Fitting a nanobody to a strand and helix site on a Bradyrhizobium transposase domain

This site posed a mixed chemical problem. On the target, an IS110-like transposase N-terminal domain from Bradyrhizobium, a strand offered backbone hydrogen bonds while nearby helices and loops set greasy side chains among charged ones. A nanobody had to cover the greasy parts without stranding polar groups away from water. All structures and outcomes here were computed from models of the interface, not measured.

Target sequence: MMAQNEVVVVGIDVAKDKVDACIRSLSQRQTFPSTAEGQRALIRWLRKHKVGKAVMEASGGYERDWAKALRDARIEVRIVDPKRVRSFAPHPP

Starting nanobody: QVQLQESGGGLVQAGGSLRLSCAVSGITDNEYNGYWYRQAPGKQRELVAIIFQKTETDYADSAKGRFTISRDNTKNTVYLQMDNLKPEDTAVYYCNAPHMLLIYWGQGTQVTVSS

Folding the sequences together gives this model.
Amino acid sequence: MMAQNEVVVVGIDVAKDKVDACIRSLSQRQTFPSTAEGQRALIRWLRKHKVGKAVMEASGGYERDWAKALRDARIEVRIVDPKRVRSFAPHPP
Amino acid sequence: QVQLQESGGGLVQAGGSLRLSCAVSGITDNEYNGYWYRQAPGKQRELVAIIFQKTETDYADSAKGRFTISRDNTKNTVYLQMDNLKPEDTAVYYCNAPHMLLIYWGQGTQVTVSS
């Protein structure tokens, strides 16, 4: 195996008022406000770097508008569930 | 299959210049961005410069004013002109040109700057 294959993926950390976006494989980071302009800026930045796949954690619903905007722009979005949030196995040892 | 071949490294005295080349094969058009990175021993790989498909450029602070990234679409090659080299520029330099959501790394080319 002569070349290392990596998928070019943006990781998006969603907060109420902003998102922090990181394309680790390209060493690129940027923050975008939770506004329509911020959504357009994120999409423009991702397209500029030719990124077509995003990963974000569910964030109490704040992620929904971002995910919709990205999917409407034909960027694949995977929303991962926070560990153990939906499953209550009460077992502190 | 995309392949990258870096060349142009070598040993140079401080204050000198080198031009690195990144030959890109497996892409039949000019629809890629070119990135140069470097990695010194024991350090993380860091971005040096970007040239976008539409020729806009971006530079790390350590490279501004001394390095120039360019491309020749007829040769499918991305260049890094490095001027006023310093010992701290000593590293293996890598290019890549992500394509179809995949990133590929070349073998790198060693640059050694002596004081």

Numbering runs sequentially along each chain, not by an antibody scheme. At the start, the binder's CDR3 lay along the target's strand, bonding to the backbone of Glu6 and Val8, while CDR1 and CDR2 faced the target's Lys48, His49 and Lys50. Each trial was compared with the baseline, the best design up to that point.

Trial 1 put glycine in place of Leu101 and glutamine in place of Tyr104, both in the binder's CDR3. Leu101 had shared a backbone hydrogen bond with the target's Val8, and Tyr104 had only grazed its Gln4 and Asn5. Basically, the pair pushed predicted binding sharply upward and became the baseline. Gly101 kept the Val8 bond and added one to the backbone of the target's Lys50, while Gln104 rested against its Ala3. The binder's Asn33 and Pro98 also closed onto Lys50, and its Ile103 reached the target's Leu26. Glycine may have let the loop sit closer, but neither edit was tested alone.

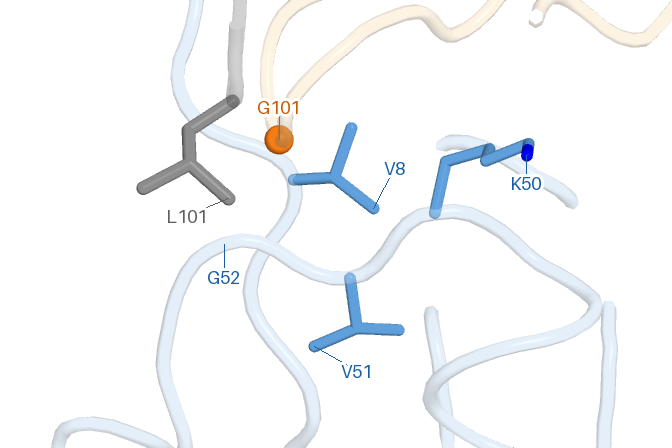
Glycine in place of Leu101 near the target's Val8, Lys50, Val51 and Gly52, with the old side chain gray, the new residue orange and target residues blue. Only one of the repeated predictions is pictured each time, with dashes for its possible hydrogen bonds; a bond that most other predictions lack is treated as absent in the text.

Trial 2 put arginine in place of Ile103 in CDR3. The isoleucine had bonded backbone to backbone with the target's Glu6 and lain against Glu6, Val8 and Leu26. With this edit, the predicted affinity fell steeply, and the baseline stood. The model could not place the variant reliably. In this design, a long charged side chain may have been a poor substitute for compact hydrophobic contact.

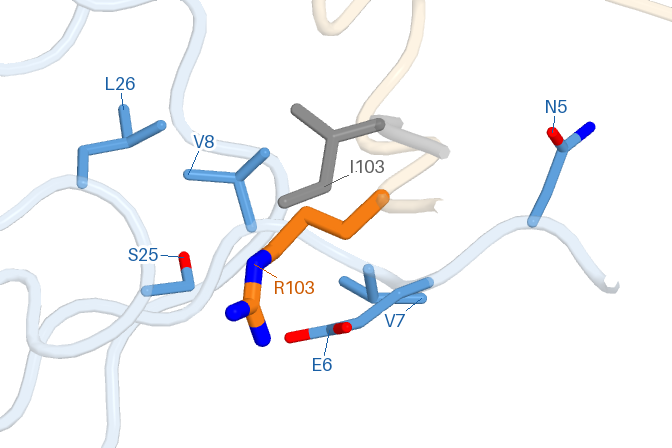
Arginine in place of Ile103, overlaid on the earlier pose, near the target's Glu6, Val8, Ser25 and Leu26.

Trial 3 put aspartate in place of Gln53, a CDR2 residue that had hydrogen-bonded to the target's Lys50. The change seemed to help predicted binding and was carried forward. Asp53 formed a salt bridge with the same lysine, so the gain probably came from giving a positive charge a negative partner.

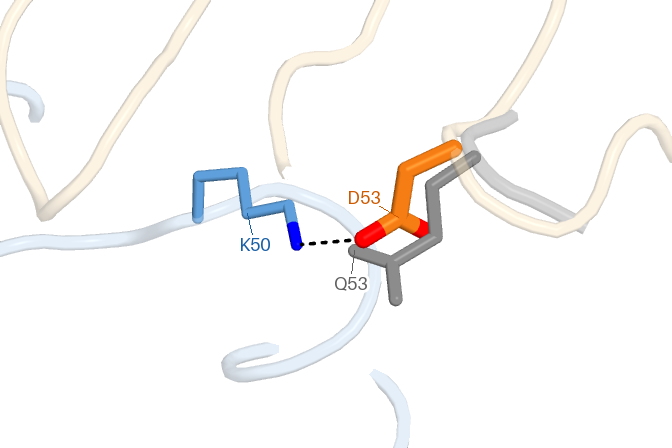
Aspartate in place of Gln53, with the target's Lys50.

Trial 4 put arginine in place of Leu102, which had leaned on the target's Val7 from CDR3. According to the structural model, this left binding essentially unaffected, and leucine stayed. Arg102 still covered Val7 and also reached the target's Asn5 and Glu6, without forming a salt bridge. Its hydrocarbon stem presumably stood in for leucine.

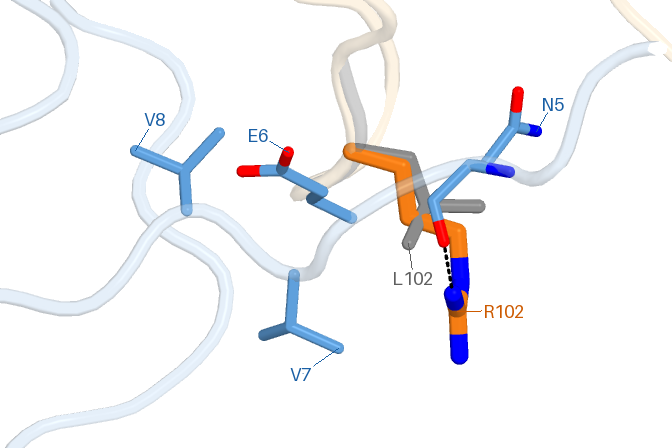
Arginine in place of Leu102, beside the target's strand from Asn5 to Val8.

Trial 5 again put arginine in place of Ile103, now with Asp53 present. The isoleucine still lay against the target's Glu6, Val8 and Leu26. Once the edit was made, the modelled interaction was badly undermined, and the baseline held. Arg103 kept the backbone bond to Glu6, added a salt bridge to it and touched Val8 and Ser25, but lost Leu26. In this setting, the new charge pair apparently could not repay the loss of isoleucine's fit.

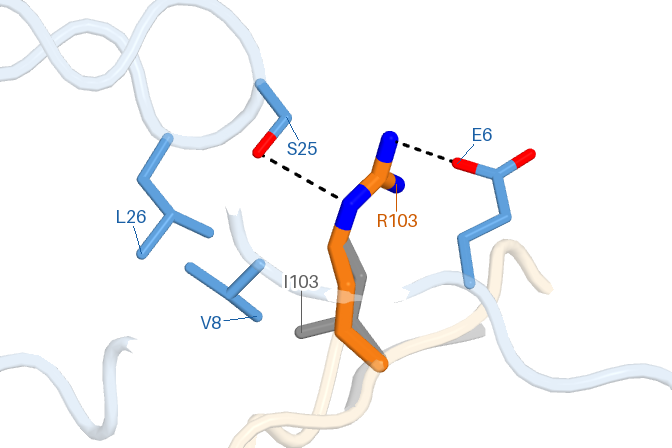
Arginine in place of Ile103, with the target's Glu6, Val8, Ser25 and Leu26.

Trial 6 put glutamate in place of Met100, a CDR3 residue that had only brushed the target's Lys50. The variant, set against the baseline, was predicted to be an equivalent binder and was not kept. Glu100 remained just as peripheral, probably too far from the lysine for its charge to matter.

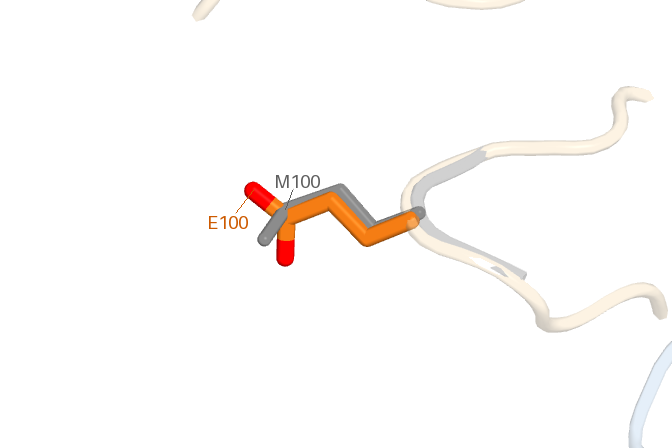
Glutamate in place of Met100, with no target residue close enough to draw.

Trial 7 put aspartate in place of Gly101, whose backbone had bonded to the target's Val8 and Lys50. Basically, the edit pushed predicted binding far downward, so glycine stayed. No trustworthy bound arrangement emerged. A side chain here may have crowded the close approach of the backbones, even with a charge complementary to the nearby lysine.

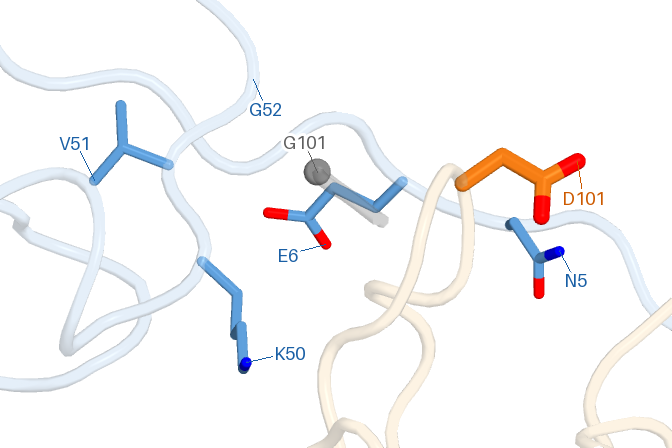
Aspartate in place of Gly101, overlaid on the earlier pose, near the target's Lys50, Val51 and Gly52.

Trial 8 put tyrosine in place of Leu102, the binder's contact with the target's Val7. With tyrosine, the computed affinity stayed about where it was, and the baseline was unchanged. The ring also lay against Val7. Since leucine, arginine and tyrosine all served, this position seemed to need only some nonpolar surface.

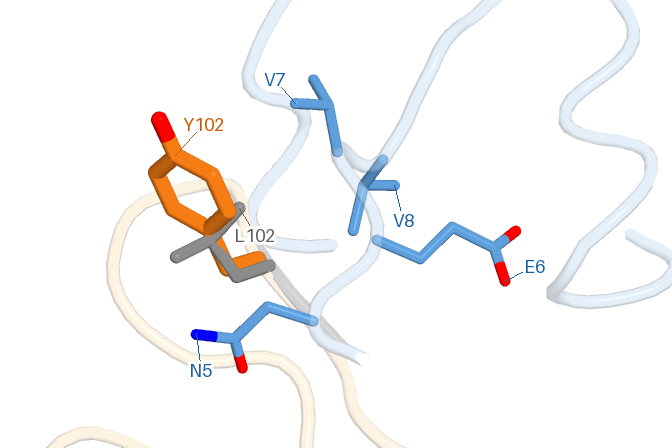
Tyrosine in place of Leu102, beside the target's Asn5, Glu6, Val7 and Val8.

Trial 9 put tryptophan in place of Glu31, a CDR1 residue at the fringe of the target's Lys50. The change seemed to hurt predicted binding severely and was dropped. The model found no convincing placement for the variant, and the glutamate's faint contact did not explain why. Lost charge attraction or a disturbed loop were both possible.

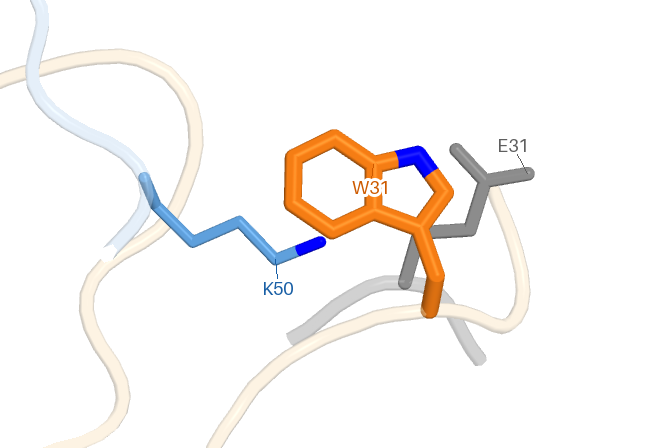
Tryptophan in place of Glu31, overlaid on the earlier pose, with the target's Lys50.

Trial 10 put lysine in place of Gly101, the backbone partner of the target's Val8 and Lys50. According to the structural model, this greatly decreased binding, and glycine was retained. Lys101 touched the target's Val51 and Gly52 and kept the Val8 bond, but the Lys50 bond disappeared, as did the contact between the binder's Ile103 and the target's Leu26. The original leucine had also lacked the Lys50 bond, and both charges had now fared poorly, suggesting that the trouble was having a sizeable side chain here.

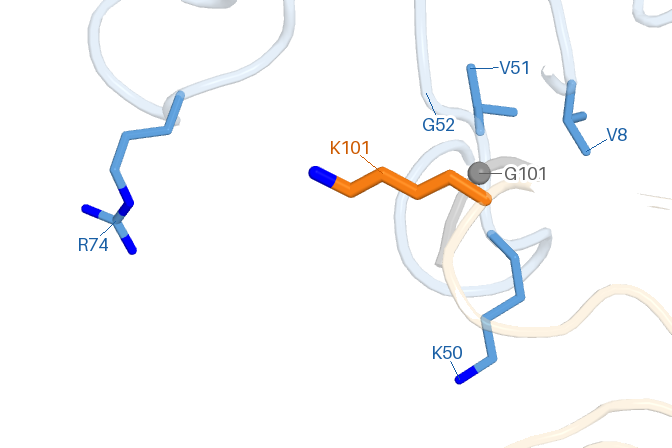
Lysine in place of Gly101, with the target's Val8, Lys50, Val51, Gly52 and Arg74.

Trial 11 put valine in place of Pro98, which had sat against the target's Leu26 and Lys50 from CDR3. Once this edit was made, the predicted interaction was strengthened, and the variant became the baseline. Val98 kept those contacts and added the target's Val8, although the binder's Ile103 slipped off Leu26. The branched side chain probably filled this hydrophobic patch better than the proline ring.

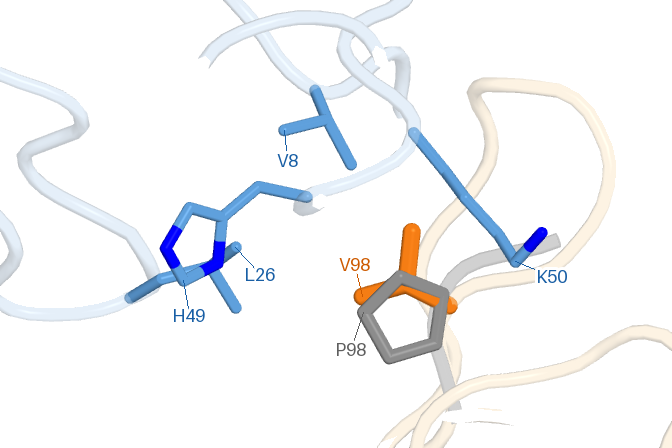
Valine in place of Pro98, with the target's Val8, Leu26, His49 and Lys50.

Trial 12 put aspartate in place of Glu56 in CDR2, arginine in place of Ile103 and tyrosine in place of Gln104. Glu56 had formed a salt bridge with the target's Lys48, Ile103 had bonded to its Glu6 backbone and touched Glu6 and Val8, and Gln104 had skimmed its Ala3 and Gln4. The variant, set against the baseline, was predicted to be a stronger binder, and all three edits were carried forward.

Asp56 kept the Lys48 bridge, and Tyr104 lay against the target's Asn5. Arg103 held Glu6 by both backbone bond and salt bridge, touched Ser25 and Leu26, and hydrogen-bonded to the backbone of the target's Pro92. In the binder's framework, Arg45 bonded to the backbone of the target's Ser25 and Pro93, and Tyr94 met Pro93, while Tyr35 in CDR1 lost its packing against the target's His49. Arginine had twice been costly alone, so its value probably depended on context. Val98 may have taken over isoleucine's hydrophobic job, or Tyr104 may have repositioned the loop, but no edit could be credited separately.

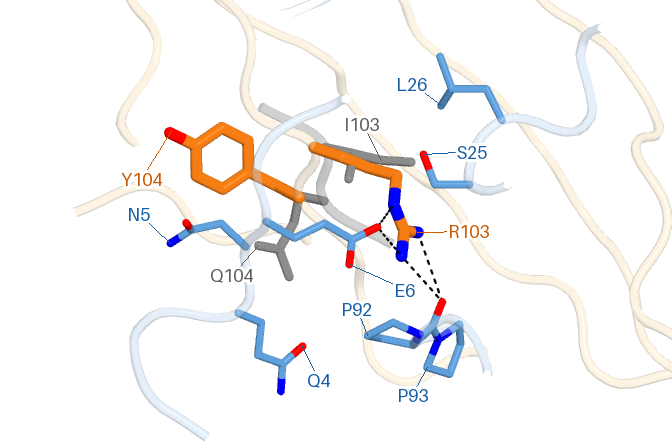
Arginine in place of Ile103 and tyrosine in place of Gln104, near the target's Asn5, Glu6, Ser25, Leu26, Pro92 and Pro93.

Trial 13 put leucine in place of Ile50, a CDR2 residue in marginal contact with the target's Gln28 and His49. Basically, the edit moved predicted binding nowhere, and isoleucine stayed. Leu50 only grazed Gln28, so the branching probably mattered little this far from the target.

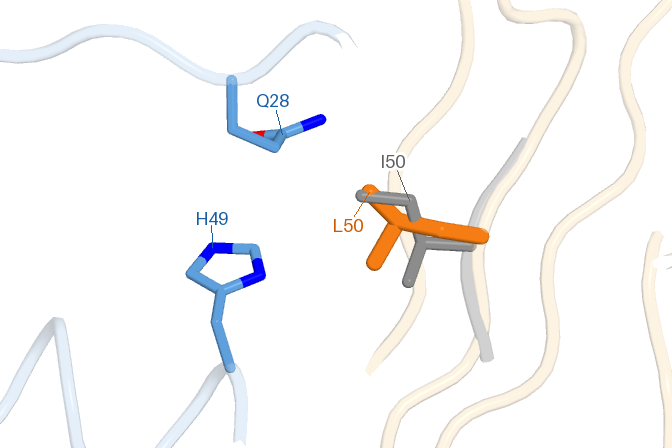
Leucine in place of Ile50, with the target's Gln28 and His49.

Trial 14 put tyrosine in place of Phe52, whose ring had lain against the target's Lys48 and His49 from CDR2. With tyrosine, the expected affinity was essentially unchanged, and the baseline stood. Tyr52 made the same contacts, suggesting that the ring did the work and the hydroxyl added little.

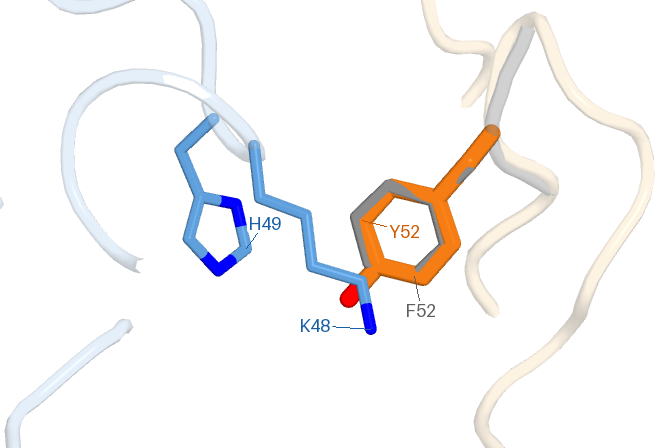
Tyrosine in place of Phe52, with the target's Lys48 and His49.

Trial 15 put asparagine in place of Phe52 and serine in place of Val98. The phenylalanine had covered the target's Lys48 and His49, and the valine its Val8, Leu26 and Lys50. The change seemed to hurt predicted binding greatly and was discarded. The model could not settle on a dependable complex. Both edits traded nonpolar surface for smaller polar groups, and either or both could have been responsible.

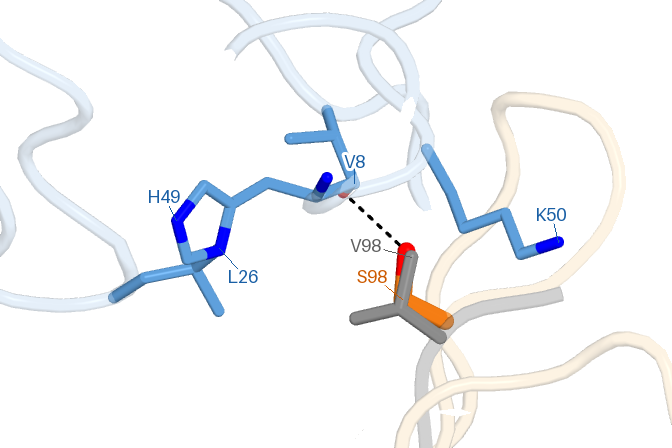
Serine in place of Val98, near the target's Val8, Leu26, His49 and Lys50.

Trial 16 put serine in place of Asn33 in CDR1. The asparagine had hydrogen-bonded to the backbone of the target's Lys48 and touched its Lys50. According to the structural model, the edit left binding about the same, and asparagine stayed. Ser33 made only glancing contacts, and the binder's Asp53 lost its salt bridge to Lys50, while its Tyr35 regained packing against the target's His49. That may have compensated, though the contacts did not fully explain the even result.

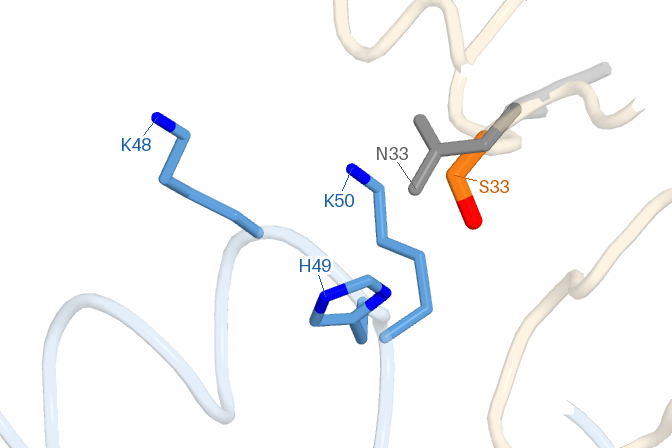
Serine in place of Asn33, with the target's Lys48, His49 and Lys50.

The best design overall was that of trial 12, with a confidently modelled interface and far better predicted binding than the start. It differed from the start by Asp53, Asp56, Val98, Gly101 and Arg103, since position 104 had returned to tyrosine.

Final nanobody: QVQLQESGGGLVQAGGSLRLSCAVSGITDNEYNGYWYRQAPGKQRELVAIIFDKTDTDYADSAKGRFTISRDNTKNTVYLQMDNLKPEDTAVYYCNAVHMGLRYWGQGTQVTVSS

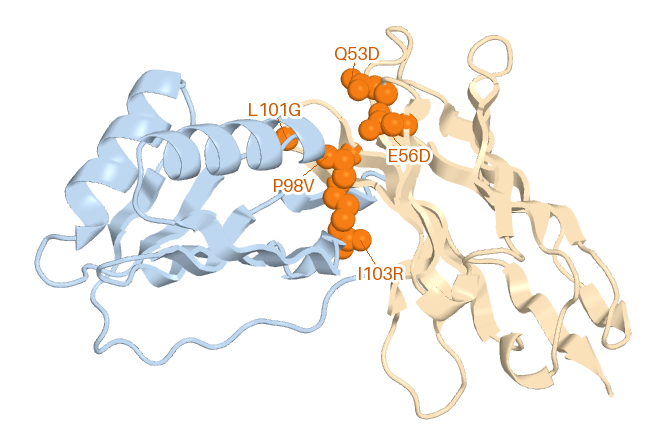
The whole final complex, with the target pale blue, the binder pale orange and side chains that differ from the start as orange spheres.

The predictions favored a CDR3 running backbone to backbone along the target's Glu6 and Val8, with glycine at binder position 101 also reaching the Lys50 backbone. They favored valine at 98 over the target's Val8 and Leu26, an aromatic ring at 52 against its Lys48 and His49, and acidic side chains at 53 and 56 facing its Lys50 and Lys48. The binder's Tyr35 and Tyr37 held the target's Leu26 and its Trp105 covered the strand and Pro92 and Pro93, though these were never varied. Position 103 favored isoleucine unless arginine came with Val98, Tyr104 and Asp56. Positions 33, 50, 100 and 102 tolerated the substitutions tried. The predictions argued against charged side chains at 101, tryptophan at 31, and making 52 and 98 small and polar together.